User: The target is a response regulator from Gemmobacter: MSDPRIIHVDDCPDIRVLVKIALETVAGLPLVQFESGDEVVRHAQDIEADLFLLDVMMPGLTGPQAFQQLRAMPRFSATPAIFLTAKATERELKDLKGPGILGTITKPFDALTLGQQIRALWDASLFGRVA
The starting binder is a nanobody: QVQLVESGGGLVQAGGTLKLSCAASGSTSGIFLQAWYRQAPGKQRELVASIFSAIIPDYADSVKGRFTISKDNAENTLYLRMNSLKPEDTAVYYCKAMSQSPSGYDYYWGQGTQVTVSS

Backbone model:
């Protein structure tokens, strides 16, 4: 019953549309979207987020860099993230692990199942927090 | 390789209607998302409308209720019906297609068609 309030950040308009369709239309998960890491950080005091969904490679602040800045804020210090990433090596994936990182989803992703993937990571994180 | 050719642009008075077409040719079977973008003079190119799998549309807030995106799969043609046109809709309109490849996503652009809305 408790769907997360999702903030999505990606500089590519086509990916933002694809994620919007996948989450809002297909999965019934509303979201608010930003075009850059700098933009979401700038608006941080005006947003509500239970879960960040972040592209990794963006001009300016990368996804991991934006997440680090958001987590430094008291209001988001416990807010988790999922990263959307291009196909990556084991070394590159190591940089996408750490406190508050629920996992990664590789591009290209299936718009028809993306919401299920996100719900699974979110639900698993709730059990881990309680346990 | 996909070729996209837009047509149907022109001059129209405010409040008018226009229908844009984008004919696709080449290796089109992998296309899963198609879109219309526009670029007004001195502005960045912006997304106007998208359609996923020829079925699920999405619209920019500025055009919701006025524009309709659709796809004719038999003719392999994407459409944008533009109603209640305003001078701020004046722009070059571009067709875009997105396909999946082993290395990510491939993007294809048309050359654009001019829409001019006079007051």
């Amino acid at each position: 019953m408790s769907d997360p309030r999702i903030i999505h950040v990606d500089d590519c308009p086509d990916i933002r549309v694809l994620v919007k369709i996948a989450l809002e239309t297909v999965a019934g998960l509303p979201l608010v979207q930003f075009e850059s890491g700098d933009e979401v950080v700038r608006h941080a005091q005006d947003i509500e987020a239970d879960l960040f969904l972040l592209d990794v490679m963006m001009p300016g602040l990368t996804g991991p860099q934006a997440f680090q800045q958001l987590r430094a804020m008291p209001r988001f210090s416990a807010t988790p993230a999922i990263f959307l990433t291009a196909k990556a090596t084991e070394r590159e994936l190591k940089d996408l692990k750490g406190p508050g990182i629920l996992g990664t989803i590789t591009k290209p992703f299936d718009a028809l199942t993306l919401g299920q993937q996100i719900r699974a990571l979110w639900d698993a994180s709730l059990f881990g927090r309680v346990a | 390789q996909v070729q996209l050719v837009e047509s149907g642009g022109g001059l129209v008075q405010a409040g008018g209607t226009l229908k844009l077409s984008c004919a696709a040719s080449g290796s089109t079977s992998g296309i899963f998302l198609q879109a219309w973008y526009r670029q007004a003079p001195g502005k960045q190119r912006e997304l106007v409308a998208s359609i996923f799998s020829a079925i699920i549309p999405d619209y920019a807030d500025s055009v919701k209720g006025r524009f309709t995106i659709s796809k004719d799969n038999a003719e392999n043609t994407l459409y944008l019906r533009m109603n209640s046109l305003k001078p701020e809709d004046t722009a070059v309109y571009y067709c875009k297609a997105m396909s999946q490849s082993p290395s990510g996503y491939d993007y294809y652009w048309g050359q654009g068609t001019q829409v001019t809305v006079s007051s």
Where do they meet?

Model: The nanobody covers a helical stretch of the target, from Pro13 to Thr25, and a nearby loop that includes Pro108, Phe109, Ala111 and Leu112. Numbering is sequential along each chain, with no antibody scheme. Nothing here is measured in a lab: structures and outcomes are both computed.

User: Binder Ser53, in CDR2, has no steady target contact. Does binding get better or worse with Ser53Arg?

Model: Better, the prediction says, so this becomes the current lead. Arginine brushes target Asp110 and Leu112, and its positive charge may suit the aspartate.

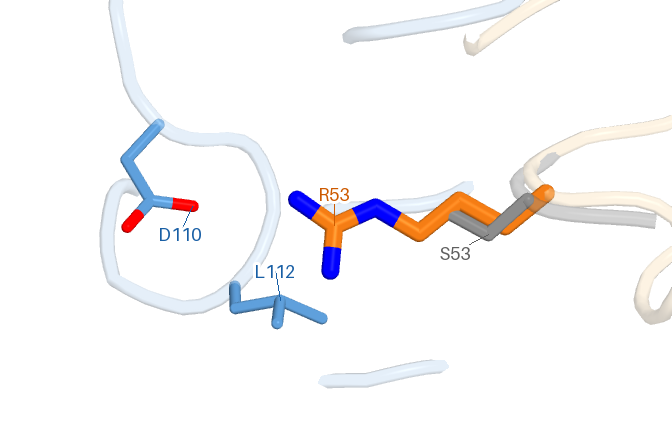
Ser53Arg beside target Asp110 and Leu112, with the old side chain gray, the new one orange and target residues blue. Throughout, dashed lines are the polar contacts of just the one model drawn; some don't hold up in repeat predictions, and the text doesn't count them.

User: If we replace that lightly touching arginine through Arg53Val, do we lose affinity?

Model: Yes, predicted affinity falls. Valine makes no steady contact, probably because it is too short, and it carries no charge.

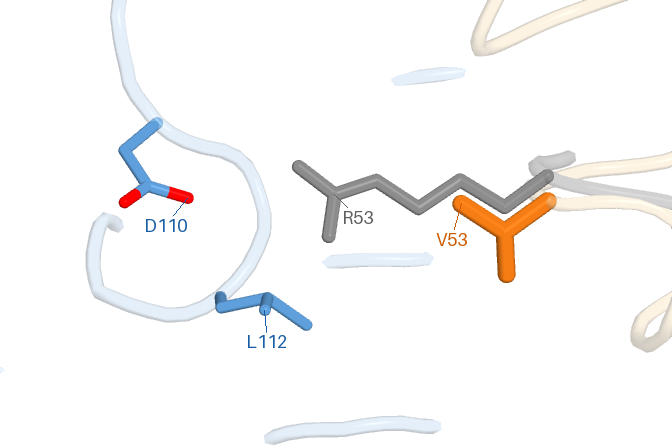
Arg53Val with target Asp110 and Leu112.

User: Next come Leu33Arg, Arg53Asn, Ile56Leu and Tyr105Arg. Leu33 grazes target Asp14 and Val17, and Ile56 rests on target Ile21 and Thr25. Tyr105, in CDR3, lies against target Ile15 and Pro108 and hydrogen-bonds to the Phe109 backbone. What happens to binding?

Model: It likely drops sharply, and no reliable pose emerges. Losing the tyrosine ring is a plausible cause, but the four edits cannot be separated.

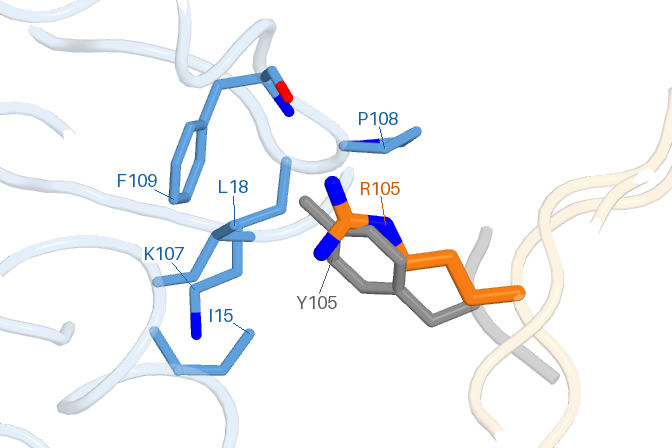
Tyr105Arg, laid onto the earlier pose, with target Ile15, Pro108 and Phe109.

User: Ser50 grazes target Val17, while Asp58 and Lys96 form salt bridges with target Lys20 and Asp14, respectively. Would a variant with Ser50Asn, Arg53Ile, Asp58Ser and Lys96Arg be preferred over the current lead?

Model: No, the lead is predicted to bind far better. The variant has no dependable pose. Removing one salt bridge and reshaping the other may contribute.

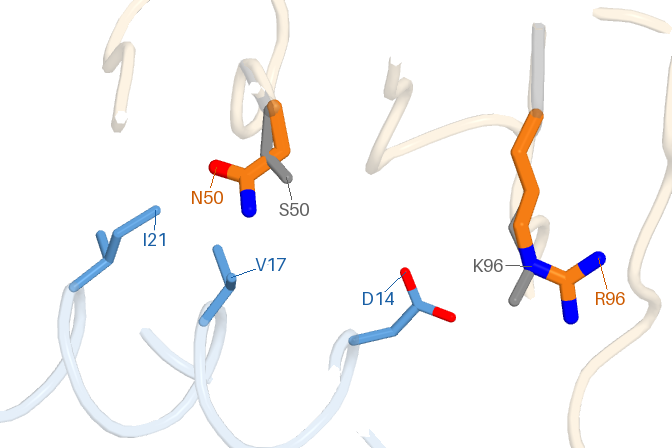
Lys96Arg and Ser50Asn, laid onto the earlier pose, with target Asp14, Val17 and Ile21.

User: Is binding better or worse with Tyr105Ser alone, at the residue spanning target Ile15, Pro108 and Phe109?

Model: Much worse, most likely, with no convincing placement. Serine keeps a hydroxyl but presumably lacks the reach and flat surface to bridge helix and loop.

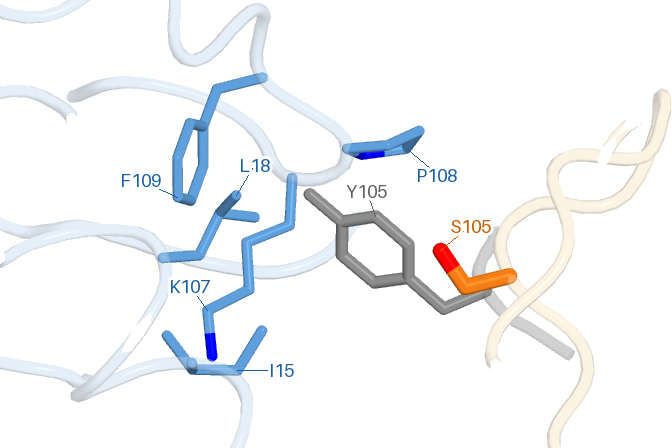
Tyr105Ser, laid onto the earlier pose, with target Ile15, Pro108 and Phe109.

User: Phe52, in CDR2, sits against target Leu18, Ile21, Ala111 and Leu112. Does Phe52Glu cost affinity?

Model: Yes, predicted affinity falls steeply, and the pose becomes uncertain. This patch is nonpolar, so burying a carboxylate there is probably costly.

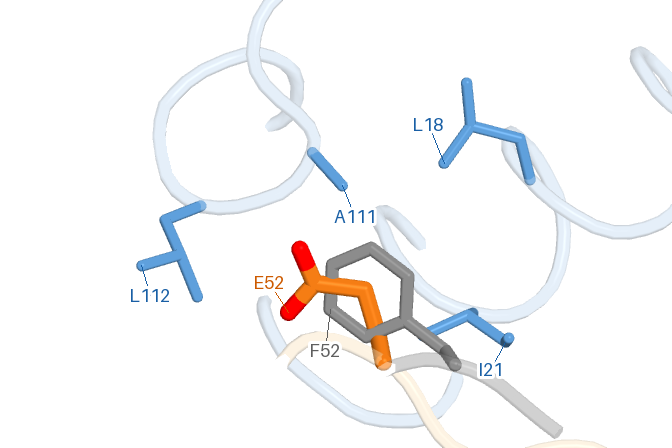
Phe52Glu with target Leu18, Ile21, Ala111 and Leu112.

User: What happens with Leu33His, Phe52Tyr, Asp58Glu and Ser101Pro? These alter the light touch on target Asp14 and Val17, the ring on the nonpolar patch, the Lys20 bridge, and a serine grazing target Pro108.

Model: Binding likely stays put, and the lead is unchanged. His33 meets target Leu18, Tyr52 keeps the patch except Leu112, and Glu58 holds the bridge while adding Val17 and Ile21. Pro101 still grazes Pro108. Elsewhere, binder Gln100 gains a hydrogen bond to the target's Phe109 backbone and Tyr105 reaches Leu18, but Ile56 leaves Thr25. Gains and losses may cancel.

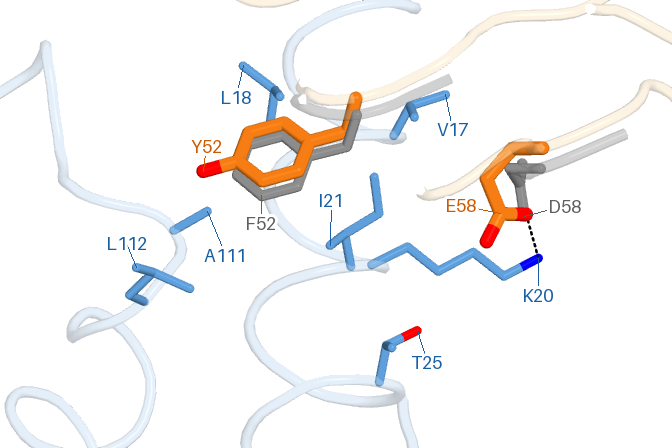
Phe52Tyr and Asp58Glu with target Val17, Leu18, Lys20, Ile21 and Leu112.

User: Ile56, in CDR2, covers target Ile21 and Thr25. Would Ile56Asp be preferred over the lead?

Model: No, the lead is expected to bind far better, and the variant finds no trustworthy pose. A small, charged side chain is probably a poor partner for the greasy Ile21.

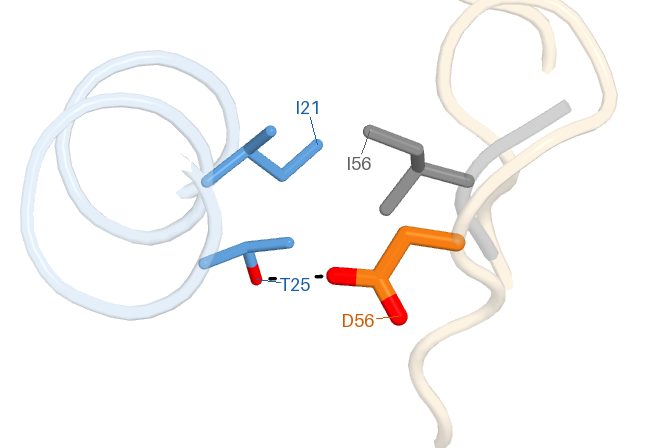
Ile56Asp with target Ile21 and Thr25.

User: Back at the ring touching target Leu18, Ile21, Ala111 and Leu112, does Phe52Trp make binding worse or better?

Model: Better, most likely, and it becomes the current lead. Tryptophan keeps those contacts except Leu18, and binder Ser50 settles against target Val17. The broader ring may cover the patch more effectively, even with fewer partners.

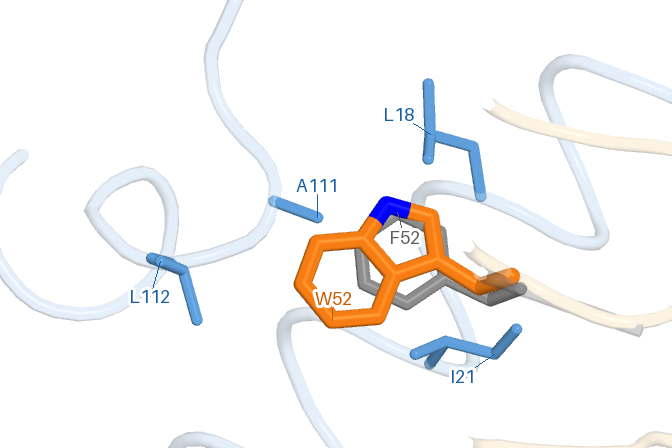
Phe52Trp with target Leu18, Ile21, Ala111 and Leu112.

User: Tyr107, in CDR3, leans on target Asp14. If we make Tyr107His, do we lose affinity?

Model: Yes, modelled affinity falls. Histidine only skims Asp14, though binder Tyr37 now presses against it. The smaller ring probably covers the aspartate less well.

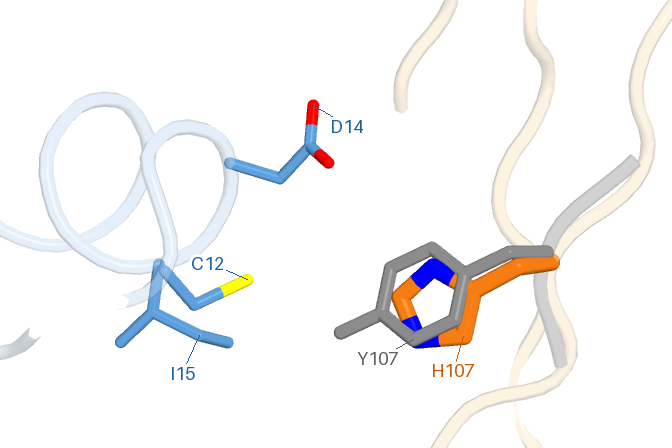
Tyr107His with target Cys12, Asp14 and Ile15.

User: What happens to binding with Pro57Ala, Ser99Glu, Gln100Ser and Ser103Gly? Only Gln100 has a steady contact, with target Pro108.

Model: It likely goes up, and all four edits enter the current lead. Ser100 stays on Pro108, Gly103 brushes target Ala86, Lys87, Lys107 and Pro108, and Ala57 and Glu99 make no steady contact. Binder Lys64 also no longer sits near the like-charged target Lys20. A closer CDR3 fit or less repulsion could help, but no single edit can be credited.

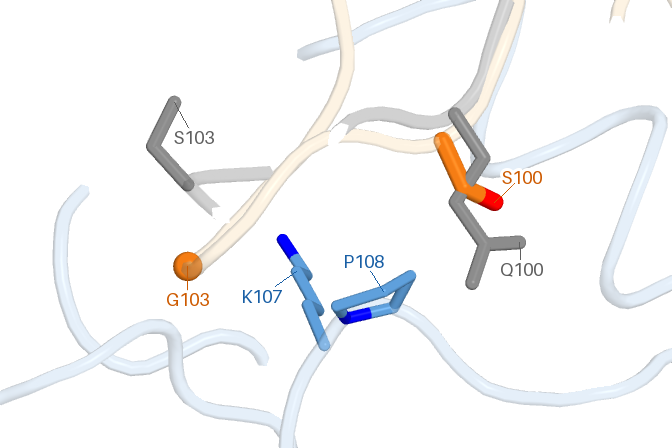
Gln100Ser and Ser103Gly with target Lys107 and Pro108.

User: Trp52 and Ile56 share target Ile21, Ser101 grazes target Pro108, and Tyr105 now also touches target Lys107. Would Trp52Arg, Ile56Leu, Ser101Thr and Tyr105His together beat the lead?

Model: No, the lead binds far better in the prediction, and the variant cannot be placed reliably. Charge at 52 and a smaller ring at 105 are both suspects, given the earlier single edits there.

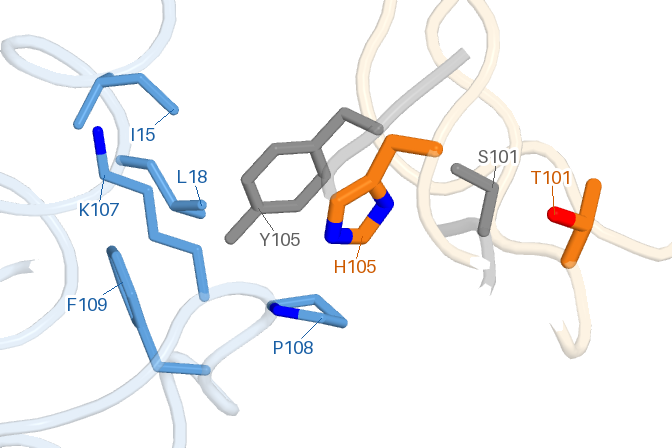
Tyr105His and Ser101Thr, laid onto the earlier pose, with target Ile15, Lys107, Pro108 and Phe109.

User: Arg53 now lacks a steady contact, Ile56 still covers target Ile21 and Thr25, and Gly103 and Gly104 both skim target Lys107 and Pro108. Is binding better or worse with Arg53Lys, Ile56Leu, Gly103Val and Gly104Leu?

Model: Much worse, most likely. Lys53 and Val103 have no steady partner, Leu56 keeps both contacts, and Leu104 meets target Ala86 and Lys107. Binder Tyr105 loses its hydrogen bond to the Phe109 backbone, and binder Lys64 again approaches target Lys20. Bulk in place of the glycines may distort CDR3, though that is not isolated.

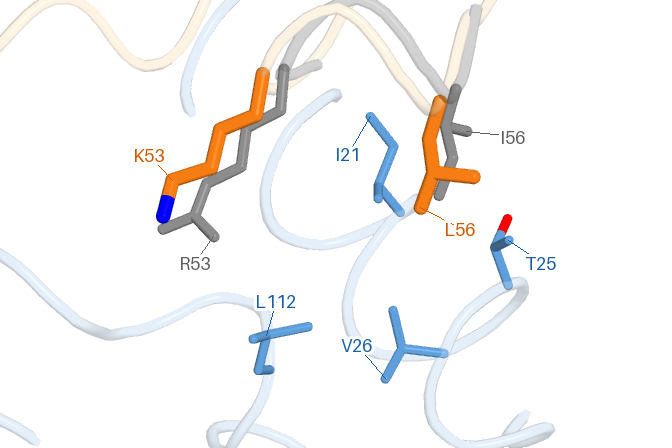
Ile56Leu and Arg53Lys with target Ile21, Thr25, Val26 and Leu112.

User: Do we lose affinity with Trp52Phe, Asp58Glu, Gly103Ser and Tyr107His? The old residues touch the target's nonpolar patch, Lys20, the area around Pro108, and Asp14, respectively.

Model: Yes, predicted affinity falls. Phe52 regains target Leu18, and Glu58 keeps the salt bridge while adding Val17 and Ile21. Ser103 loses steady contact, and His107 only skims Asp14. The result fits the single edits favoring Trp52 and Tyr107.

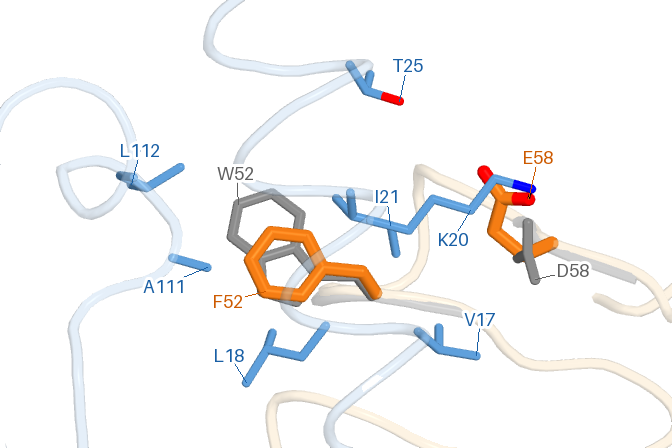
Trp52Phe and Asp58Glu with target Val17, Leu18, Lys20, Ile21 and Leu112.

User: Ala54, in CDR2, has no steady target contact. What happens to binding with Ala54Gly?

Model: It likely stays put, so the lead stands. Glycine makes no steady contact either, suggesting the methyl group matters little.

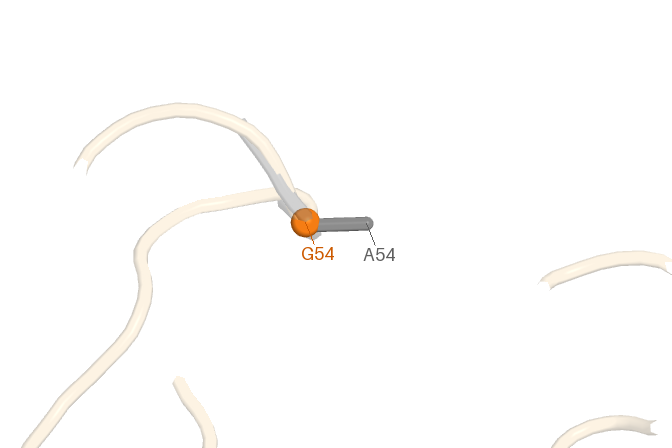
Ala54Gly, with no target residue close enough to draw.

User: Which design is best overall?

Model: The one carrying Phe52Trp, Ser53Arg, Pro57Ala, Ser99Glu, Gln100Ser and Ser103Gly. It is predicted to bind far better than the start, with a confidently modelled interface.
Its sequence is: QVQLVESGGGLVQAGGTLKLSCAASGSTSGIFLQAWYRQAPGKQRELVASIWRAIIADYADSVKGRFTISKDNAENTLYLRMNSLKPEDTAVYYCKAMESSPGGYDYYWGQGTQVTVSS

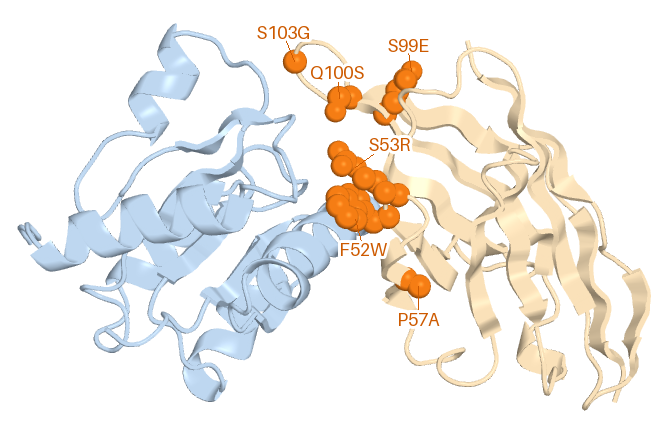
The final complex, with the target pale blue, the binder pale orange and side chains that differ from the start as orange spheres.

User: What does this target want from a binder?

Model: The predictions favor a large aromatic at binder position 52, preferably tryptophan, over target Ile21, Ala111 and Leu112, with nonpolar Ile56 alongside. They favor Tyr105 for lying across target Ile15 and Pro108 and bonding to the Phe109 backbone, and Tyr107 against target Asp14. Arginine is favored at 53, although its light contacts fade and do not fully explain why.

The best design also keeps salt bridges from Lys96 to target Asp14 and from Asp58 to target Lys20, a Tyr37 hydrogen bond to Asp14, and glycines at 103 and 104, none tested alone. The predictions argue against acidic side chains at 52 or 56, against shrinking either CDR3 tyrosine at 105 or 107 and, more tentatively, against bulk at those glycines.